# Designing a minibinder against 2,3-dihydroxy-2,3-dihydro-p-cumate dehydrogenase

An arginine set in a glycine-rich loop is the landmark of this site on bacterial 2,3-dihydroxy-2,3-dihydro-p-cumate dehydrogenase. Around it lie more arginines and a stretch of largely hydrophobic side chains. The binder is a 68-residue, three-helix miniprotein.

Target: MGSLDGRVALVSGGGRGIGRAISLALAADGATVAINYRRDEDAARDTVKSIEAQGGSARAYAAPVDDFEQAAQMAAFVENELGPVGILINNAGIASRGLSVVDTDPAELRRVVATHAFGSHYLAKLVVPGMRQLDRGDIVMVSSTATRGLAANGAPYNMAKSAMESLAVTLAREERVHGIRVNIVAPGLVETEMGRRLVKATAGITNMRVLDESMPFGKVCQPDDVANVVRFLVSDQNTYLTGEKIYCDGGG

Starting binder: GDEEVAEAFAYYLQLLTQMIEMFEVIEEEFDEIIDYVVNTLEAHNGNLTPEELEELFDEIYDKFFANL

Structure prediction before any mutation:
């Protein structure tokens, strides 16, 4: 607790779901958190309020990370207002539609790959020069077990997340001489509040049963489970892990 | 069979959840998606085939996600 005092964290897609849990966890450890969001301003502001209620510090910043100019403008505001970014969490992304390769719209393919892979590359390009000036830097890519399974009908998402992982390892090799560690967390199914509400709304109507639920350790993975991996990776307890991928999927 | 339908429902429910989260669907849009899903399920007495589930998801995507 407090091990991140004096560090600025930028969390892309940091206002809800896994990103919110990461933002809360890093702030609880003493970081000042720049929370990026694309369109859900209310969720981002609620996350800022939650951090401030616990004595932490955060600000919300709107940008679509797949737009380099808007990402650059955001990064400049973050550095001007909060200082050089010492922790970058690449969590922003969009899901693919779930069509076969043959049926996938090329525009969808471009957008999915751009949000995950190009967006992560853009943010790293923008913040690493300032990060190098600090005693320590940390970058975490929030990937997915999808890069292991590579299931049919998931190609844009599978390609996008795999590209993020390739970027992470490349960047780790480039930047370790500057005291910057780059790692990957790969969750599987994570239970979110909106997902819980959707399941609840449908449960009384359908005669169909949901048969696929796996419950290792007596629960579905929570956003906090992913955030706990992230807070370790960026902490001073991680002295020697860089370029590594950690699955957070209950052994799945 | 009933197992195939349950697997399809679980698949599309998980995909829809992922899309709601990752596209940053806001509360008003979420309510509209919920209403659309619920009304379609009720119109079929809770009995959608795997093909009808696919169609429902395609309609949801086109209506709510294609421009996000």
């Amino acid at each position: 607790m407090g091990s991140l005092d004096g560090r600025v964290a930028l969390v892309s897609g940091g206002g809800r779901g896994i990103g919110r849990a990461i933002s809360l966890a890093l702030a609880a450890d003493g970081a000042t958190v720049a929370i990026n969001y694309r369109r859900d301003e209310d969720a981002a502001r609620d996350t800022v309020k939650s951090i401030e209620a616990q004595g932490g510090s955060a600000r919300a910043y709107a940008a679509p990370v797949d737009d380099f100019e808007q990402a650059a403008q955001m990064a400049a505001f973050v550095e001007n207002e909060l200082g050089p970014v010492g922790i970058l969490i690449n969590n922003a992304g969009i899901a693919s539609r779930g069509l076969s390769v043959v049926d996938t719209d090329p525009a969808e393919l471009r957008r999915v790959v751009a949000t995950h892979a190009f967006g992560s590359h853009y943010l790293a390009k923008l913040v690493v020069p300032g990060m190098r000036q600090l005693d320590r830097g940390d970058i975490v890519m929030v990937s997915s077990t999808a890069t292991r399974g590579l299931a049919a009908n998931g190609a844009p998402y599978n390609m996008a997340k795999s590209a993020m992982e390739s970027l992470a390892v490349t960047l780790a090799r480039e930047e370790r001489v500057h005291g910057i560690r780059v790692n990957i967390v790969a969750p599987g199914l994570v239970e979110t509040e909106m997902g819980r509400r959707l399941v609840k709304a449908t449960a009384g109507i359908t005669n169909m049963r949901v048969l696929d639920e796996s419950m290792p350790f007596g629960k579905v993975c929570q956003p906090d489970d992913v955030a706990n991996v992230v807070r370790f990776l960026v902490s001073d307890q991680n002295t020697y892990l860089t370029g590594e991928k950690i699955y957070c999927d209950g052994g799945g | 069979g009933d197992e195939e339908v349950a697997e399809a429902f679980a698949y599309y429910l998980q995909l829809l959840t992922q899309m709601i989260e990752m596209f940053e669907v806001i509360e008003e849009e979420f309510d509209e998606i919920i209403d659309y899903v619920v009304n379609t399920l009720e119109a079929h007495n809770g009995n959608l085939t795997p093909e009808e589930l696919e169609e429902l998801f395609d309609e949801i995507y086109d209506k709510f996600f294609a421009n996000l």

All structures and binding effects here are computed, not measured.

The landmark is target Arg16, which forms a salt bridge with binder Glu21. The loop after the binder's first helix lies against target Arg38, Arg39 and Asp40, while its first two helices cover the target's stretch from Met194 to Leu211. Each variant is built on and compared with the incumbent, the best design so far.

## 1. E42R

E42R makes predicted binding stronger. Glu42, in the binder's second helix, only grazes target Ile205, whereas arginine rests against it. The longer aliphatic stem plausibly suits that hydrophobic neighbor better. This variant becomes the incumbent.

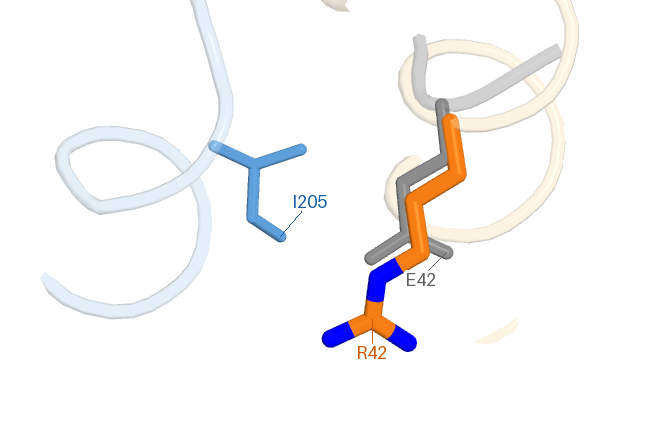
E42R beside target Ile205, with the old side chain gray, the new one orange and target residues blue. Here and below, any dashes link polar atoms that lie close in one sampled model; a bond that most other predictions lack is treated as absent in the text.

## 2. Q18F+F23H

Modelling Q18F+F23H suggests better binding to the target. Both positions are in the binder's first helix. Phe18 still touches target Ala95, but trades glutamine's hydrogen bond to target Tyr157 for nonpolar contact with it.

His23 keeps phenylalanine's contacts with target Ile94 and Ala95 and its backbone hydrogen bond to target Arg38, then adds a hydrogen bond to the Ala95 backbone. This variant alone cannot divide the credit. Both substitutions join E42R in the incumbent.

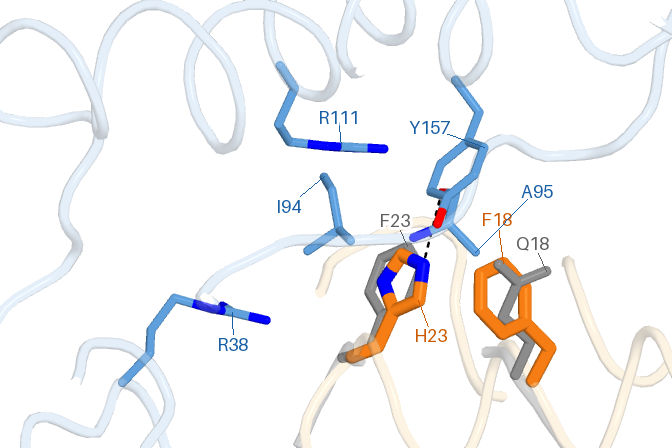
Q18F+F23H among target Arg38, Ile94, Ala95, Arg111 and Tyr157.

## 3. A10V+M19Q

If we introduce A10V+M19Q, we see looser predicted binding. In the first helix, Ala10 sits against target Leu211, but valine loses that contact and merely brushes target Val210 and Glu213. Gln19 replaces methionine's faint contact with target Ala95 and Ser96 with a hydrogen bond to the Ser96 backbone. Either substitution could be responsible, and neither is kept.

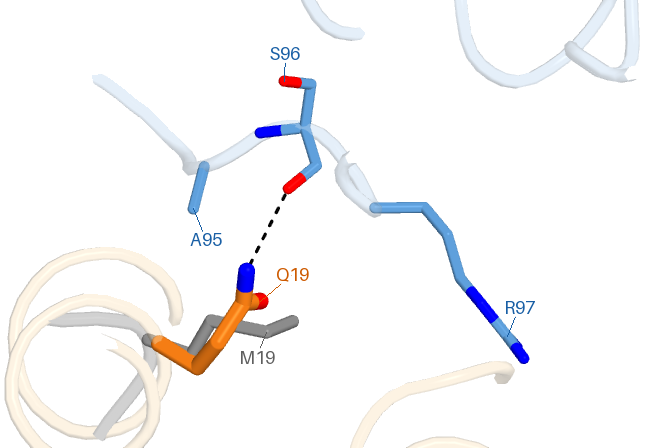
M19Q near target Ala95, Ser96 and Arg97.

## 4. H23F

H23F makes predicted binding much weaker. Restoring phenylalanine preserves the contacts with target Arg38, Ile94 and Ala95, except for the hydrogen bond to the Ala95 backbone. Histidine's ring nitrogens can form that bond and a phenyl ring cannot, which probably explains much of the drop. With position 23 isolated, His23 looks like a major contributor to the gain in variant 2, and it stays.

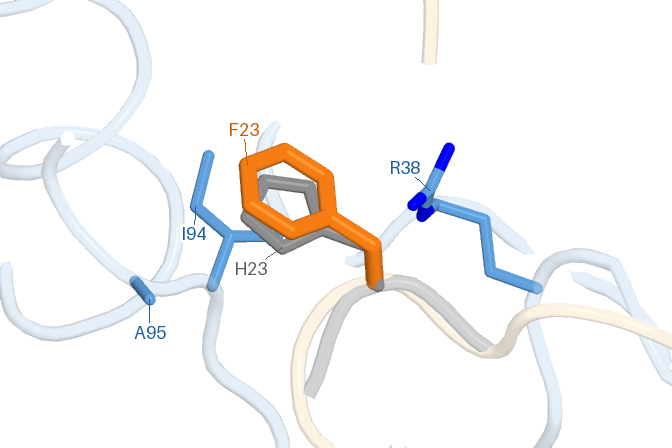
H23F beside target Arg38, Ile94 and Ala95.

## 5. V25A

Modelling V25A suggests poorer binding. This binder loop residue hydrogen-bonds to target Arg16 through its backbone, and alanine does the same, so the direct contact does not explain the result. Valine may help shape the loop, since nearby binder Glu27 and Phe30 lose contact with target Met194 and Leu198, respectively. Val25 stays.

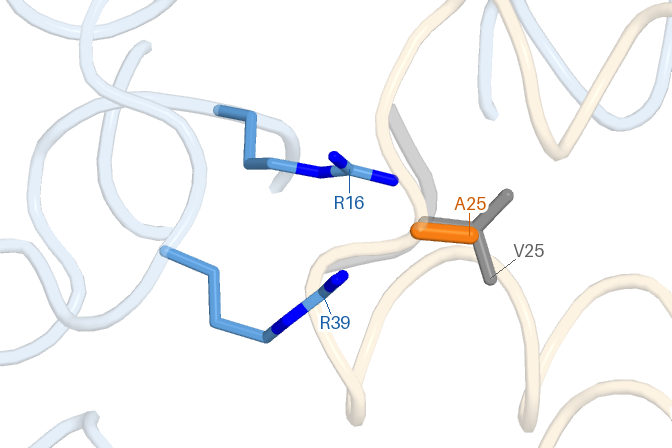
V25A near target Arg16 and Arg39.

## 6. F18Q

With F18Q, predicted binding holds about steady. Glutamine keeps the contact with target Ala95 and lets go of target Tyr157, which binder Met22 now touches instead. The aromatic ring therefore seems dispensable, further pointing to His23 as the useful half of variant 2. With no clear gain, the incumbent retains Phe18.

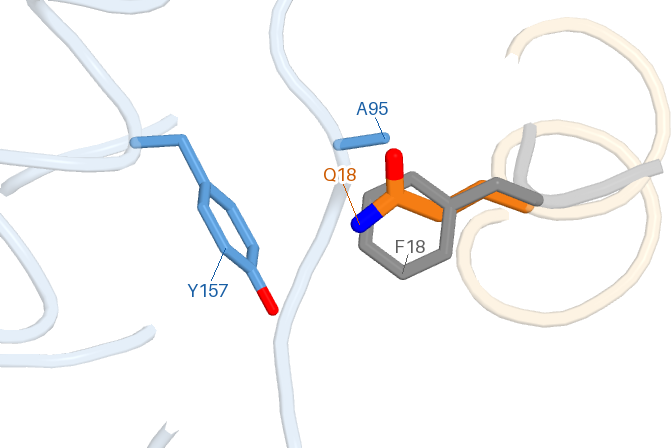
F18Q beside target Ala95 and Tyr157.

## 7. A10V+H23F

A10V+H23F weakens predicted binding. Val10 shifts from target Leu211 to Val210, and Phe23 again lacks the hydrogen bond to the backbone of target Ala95. The drop is smaller than with H23F alone, but that is thin evidence for a benefit from valine, which has not been tested by itself. Neither is carried forward.

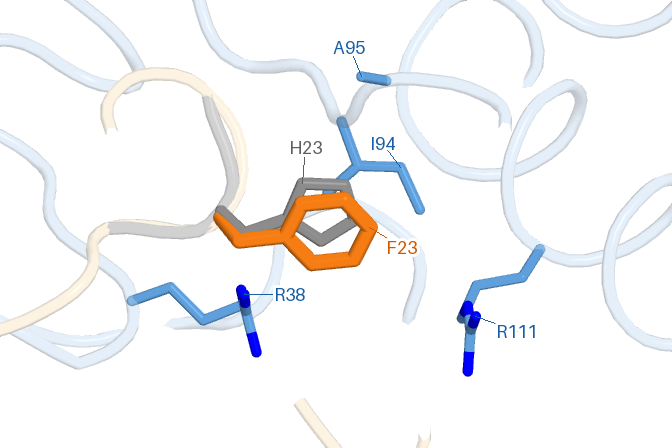
H23F with target Arg38, Ile94, Ala95 and Arg111.

## 8. Y12R

The model suggests that Y12R binds the target less well. Neither tyrosine nor arginine at this first-helix position makes a lasting target contact, so any effect is presumably indirect. Binder Phe9 loses target Thr206 and binder Ile34 loses target Leu198, which might reflect a shift in how the helices sit. Tyr12 stays.

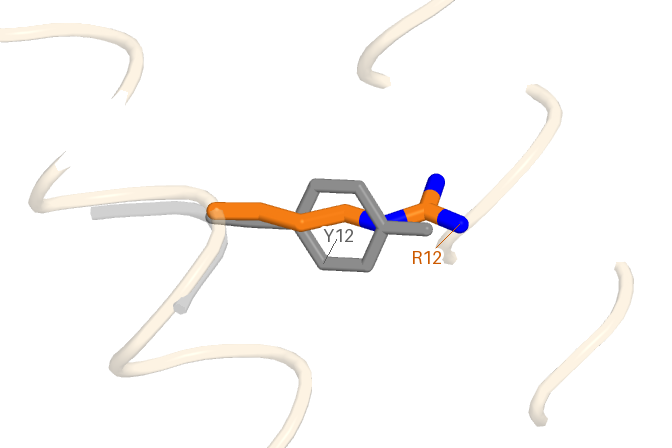
Y12R, with no target residue close enough to be drawn.

## 9. E3Q+L68V

If we introduce E3Q+L68V, we see much looser predicted binding. Near the binder's N-terminus, Glu3 has a marginal contact with target Arg209 that glutamine does not maintain. At the C-terminus, valine touches target Arg39 just as leucine does.

Removing a negative charge near an arginine could cost some attraction, but these small changes do not account for so large a drop. The pair is dropped with the cause unresolved.

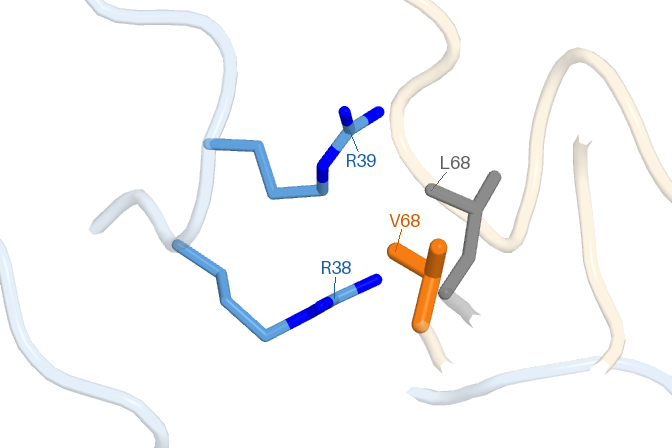
L68V near target Arg38 and Arg39.

## 10. A6Q

A6Q makes predicted binding weaker. Ala6, early in the first helix, nestles against target Arg209 and Leu211, and glutamine keeps only Arg209. Binder Asn45 and Gly46 also lose their backbone hydrogen bonds to target Asn207. A larger side chain may push this target loop out of register, so Ala6 stays.

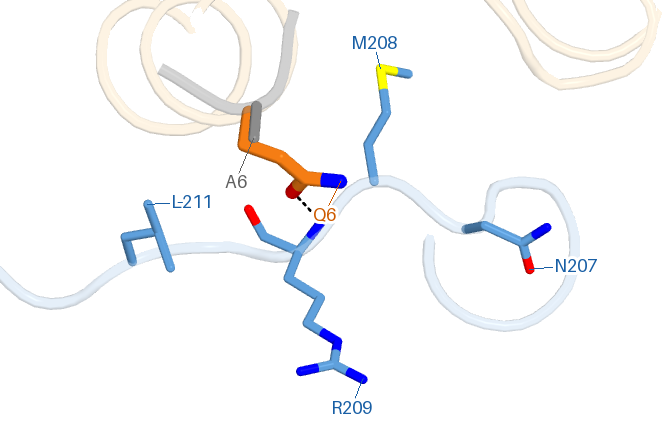
A6Q beside target Asn207, Met208, Arg209 and Leu211.

## 11. F18M+E24G

Modelling F18M+E24G suggests poorer binding. Met18 keeps phenylalanine's contacts with target Ala95 and Tyr157. The larger change is in the binder loop, where Glu24 lies against target Arg16, Arg38, Arg39 and Asp40 and hydrogen-bonds to the backbone from Arg38 through Asp40. Glycine retains only its own backbone bond to Arg39.

Since position 18 tolerates glutamine, losing this carboxylate anchor is the likelier cause, though it is not isolated. Neither substitution is kept.

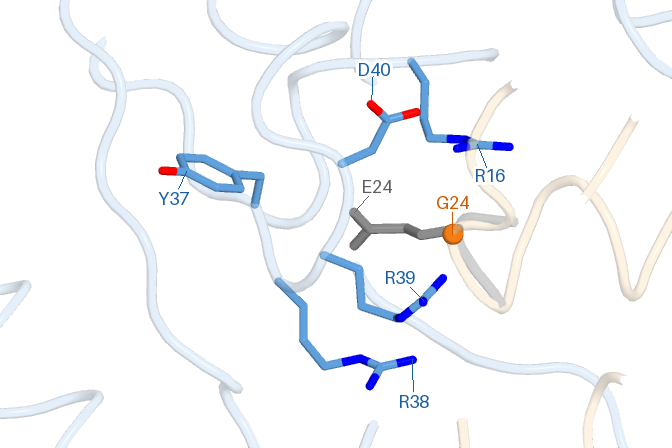
E24G among target Arg16, Tyr37, Arg38, Arg39 and Asp40.

## 12. I26T+D58N

With I26T+D58N, we see looser predicted binding. Ile26, in the same binder loop, leans on target Asp40, while the smaller, polar threonine only skims it and its surroundings. In the third helix, Asp58 forms a salt bridge with target Arg97 that neutral asparagine cannot. Either loss could matter, and the incumbent is unchanged.

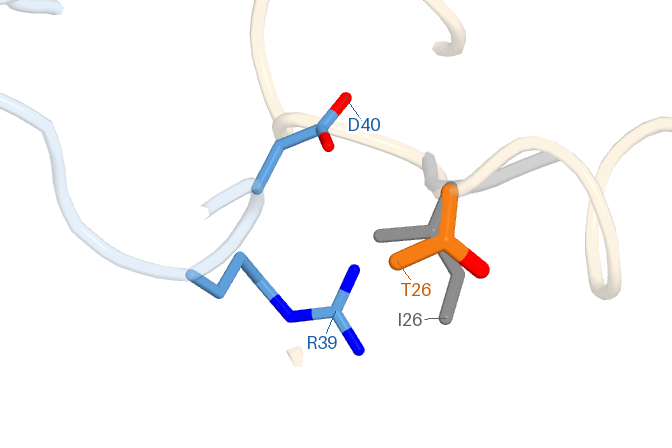
I26T near target Arg39 and Asp40.

## 13. M19Q

M19Q makes predicted binding much weaker. As in variant 3, glutamine gains a hydrogen bond to the backbone of target Ser96, where methionine makes only slight contact. Meanwhile, binder Glu24 loses its side-on contact with target Asp40, and binder Glu27 loses target Met194.

Perhaps methionine supports the local fold, or the new bond fails to repay the cost of taking an amide out of water. An extra hydrogen bond is no guarantee of improvement, and Met19 stays.

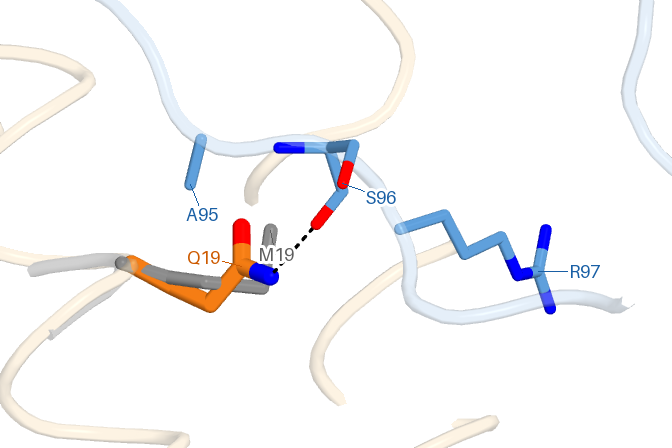
M19Q beside target Ala95, Ser96 and Arg97.

## 14. I26T

Modelling I26T suggests far poorer binding. Threonine again gives up firm contact with target Asp40, and more distant contacts fade, including those of binder Ala6 with target Arg209 and Leu211. Isoleucine's hydrophobic bulk may help seat the binder loop. The contacts do not explain why adding D58N gives a milder drop in variant 12. Ile26 stays.

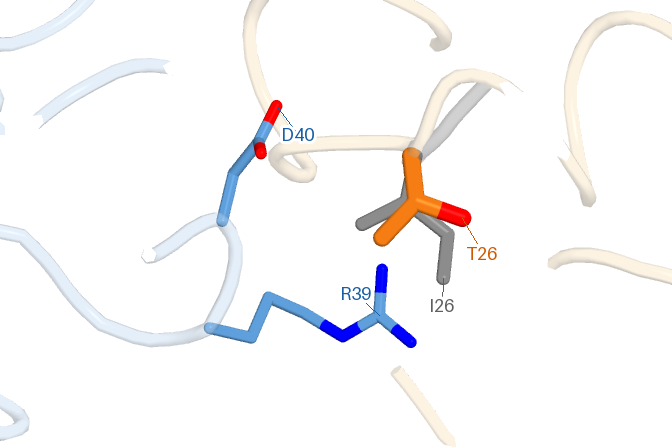
I26T beside target Arg39 and Asp40.

## 15. A6E

If we introduce A6E, predicted binding loosens. Glutamate might be expected to pair with target Arg209, but no salt bridge forms. It touches target Met208 instead, giving up Arg209 and Leu211, and the backbone bonds to target Asn207 disappear again. The resemblance to A6Q points to size more than charge, and alanine is retained.

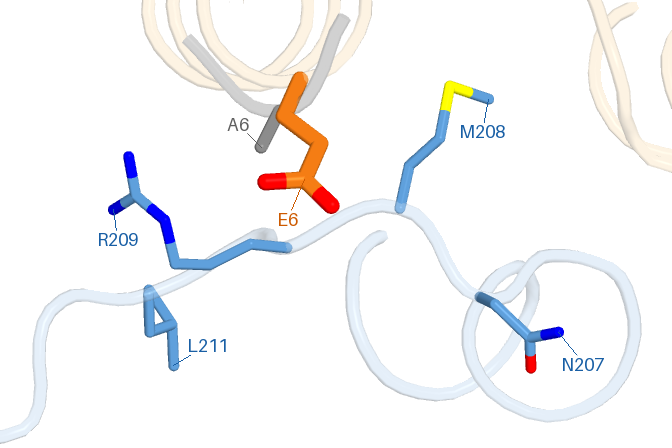
A6E among target Asn207, Met208, Arg209 and Leu211.

## 16. A6W+D58E

A6W+D58E makes predicted binding much weaker. Trp6 contacts target Met208 and Arg209 and hydrogen-bonds to the Arg209 backbone, yet the Leu211 contact and the bonds to target Asn207 are lost. Glu58 keeps aspartate's charge but loses the salt bridge to target Arg97, perhaps because its extra length misplaces the carboxylate. Crowding at position 6 fits the earlier variants, though both substitutions may contribute. Neither is kept.

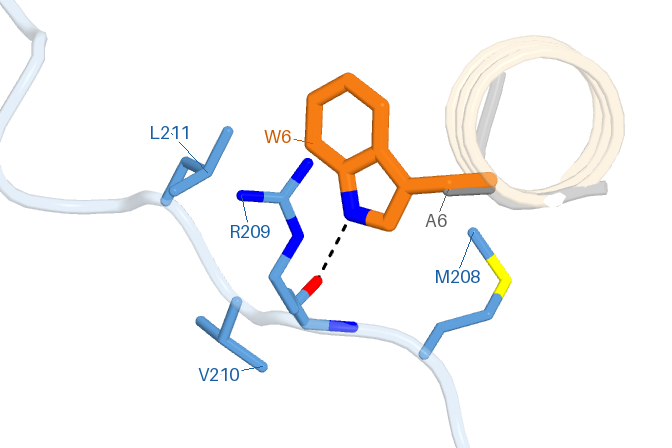
A6W against target Met208, Arg209, Val210 and Leu211.

## 17. T17I+H23F

Modelling T17I+H23F suggests poorer binding. In the first helix, Ile17 touches target Gly195 just as threonine does, while Phe23 once more forfeits the hydrogen bond to the backbone of target Ala95. H23F is the likely cause, and the separate effect of T17I is unknown. The incumbent stands.

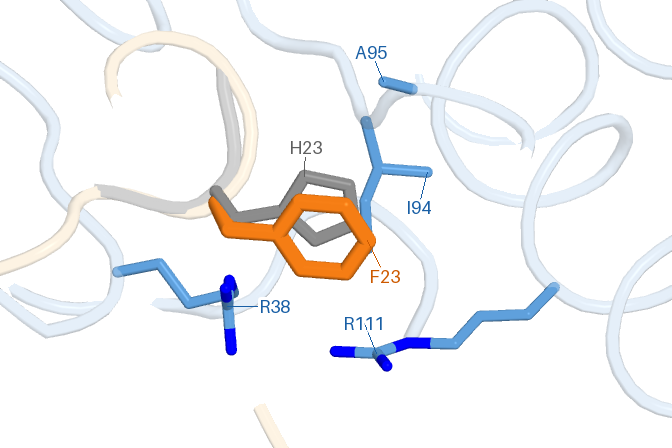
H23F near target Arg38, Ile94, Ala95 and Arg111.

## The best design

The overall best is variant 2, carrying Q18F+F23H+E42R. It is predicted to bind better than the starting design, with a confidently modelled interface.

Final binder: GDEEVAEAFAYYLQLLTFMIEMHEVIEEEFDEIIDYVVNTLRAHNGNLTPEELEELFDEIYDKFFANL

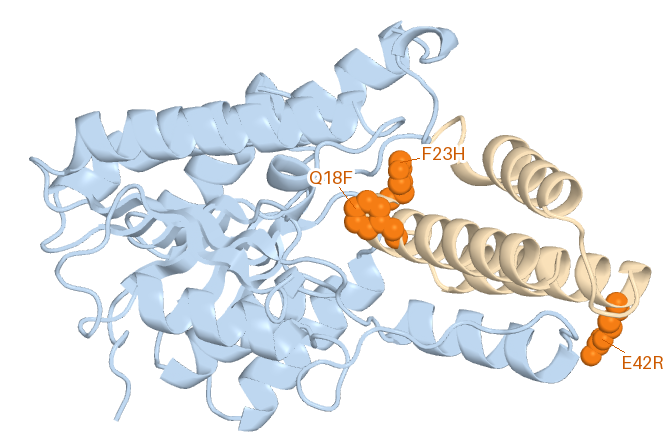
The whole final complex, with the target pale blue, the binder pale orange and the side chains that differ from the start as orange spheres.

## What this target wants

The predictions favor histidine at binder position 23, where it can both lie against target Ile94 and hydrogen-bond to the Ala95 backbone. In the adjoining binder loop, they favor hydrophobic Val25 and Ile26, and probably Glu24 to grip the target backbone from Arg38 to Asp40.

Binder Glu21, Glu27, Glu29 and Asp58 pair with target Arg16, Arg197, Arg39 and Arg97, respectively. Binder Phe9, Leu13, Phe30 and Ile34 cover the target's hydrophobic stretch. These contacts appear to carry much of the interface, although none of these residues is varied alone.

Elsewhere on the binder, the predictions favor a small alanine at position 6 and arginine over glutamate at 42, beside target Ile205. Position 18 accepts phenylalanine or glutamine. They disfavor larger side chains at 6, phenylalanine at 23, smaller residues at 25 or 26, and replacing Tyr12 with arginine or Met19 with glutamine, even though those two residues have little direct contact with the target.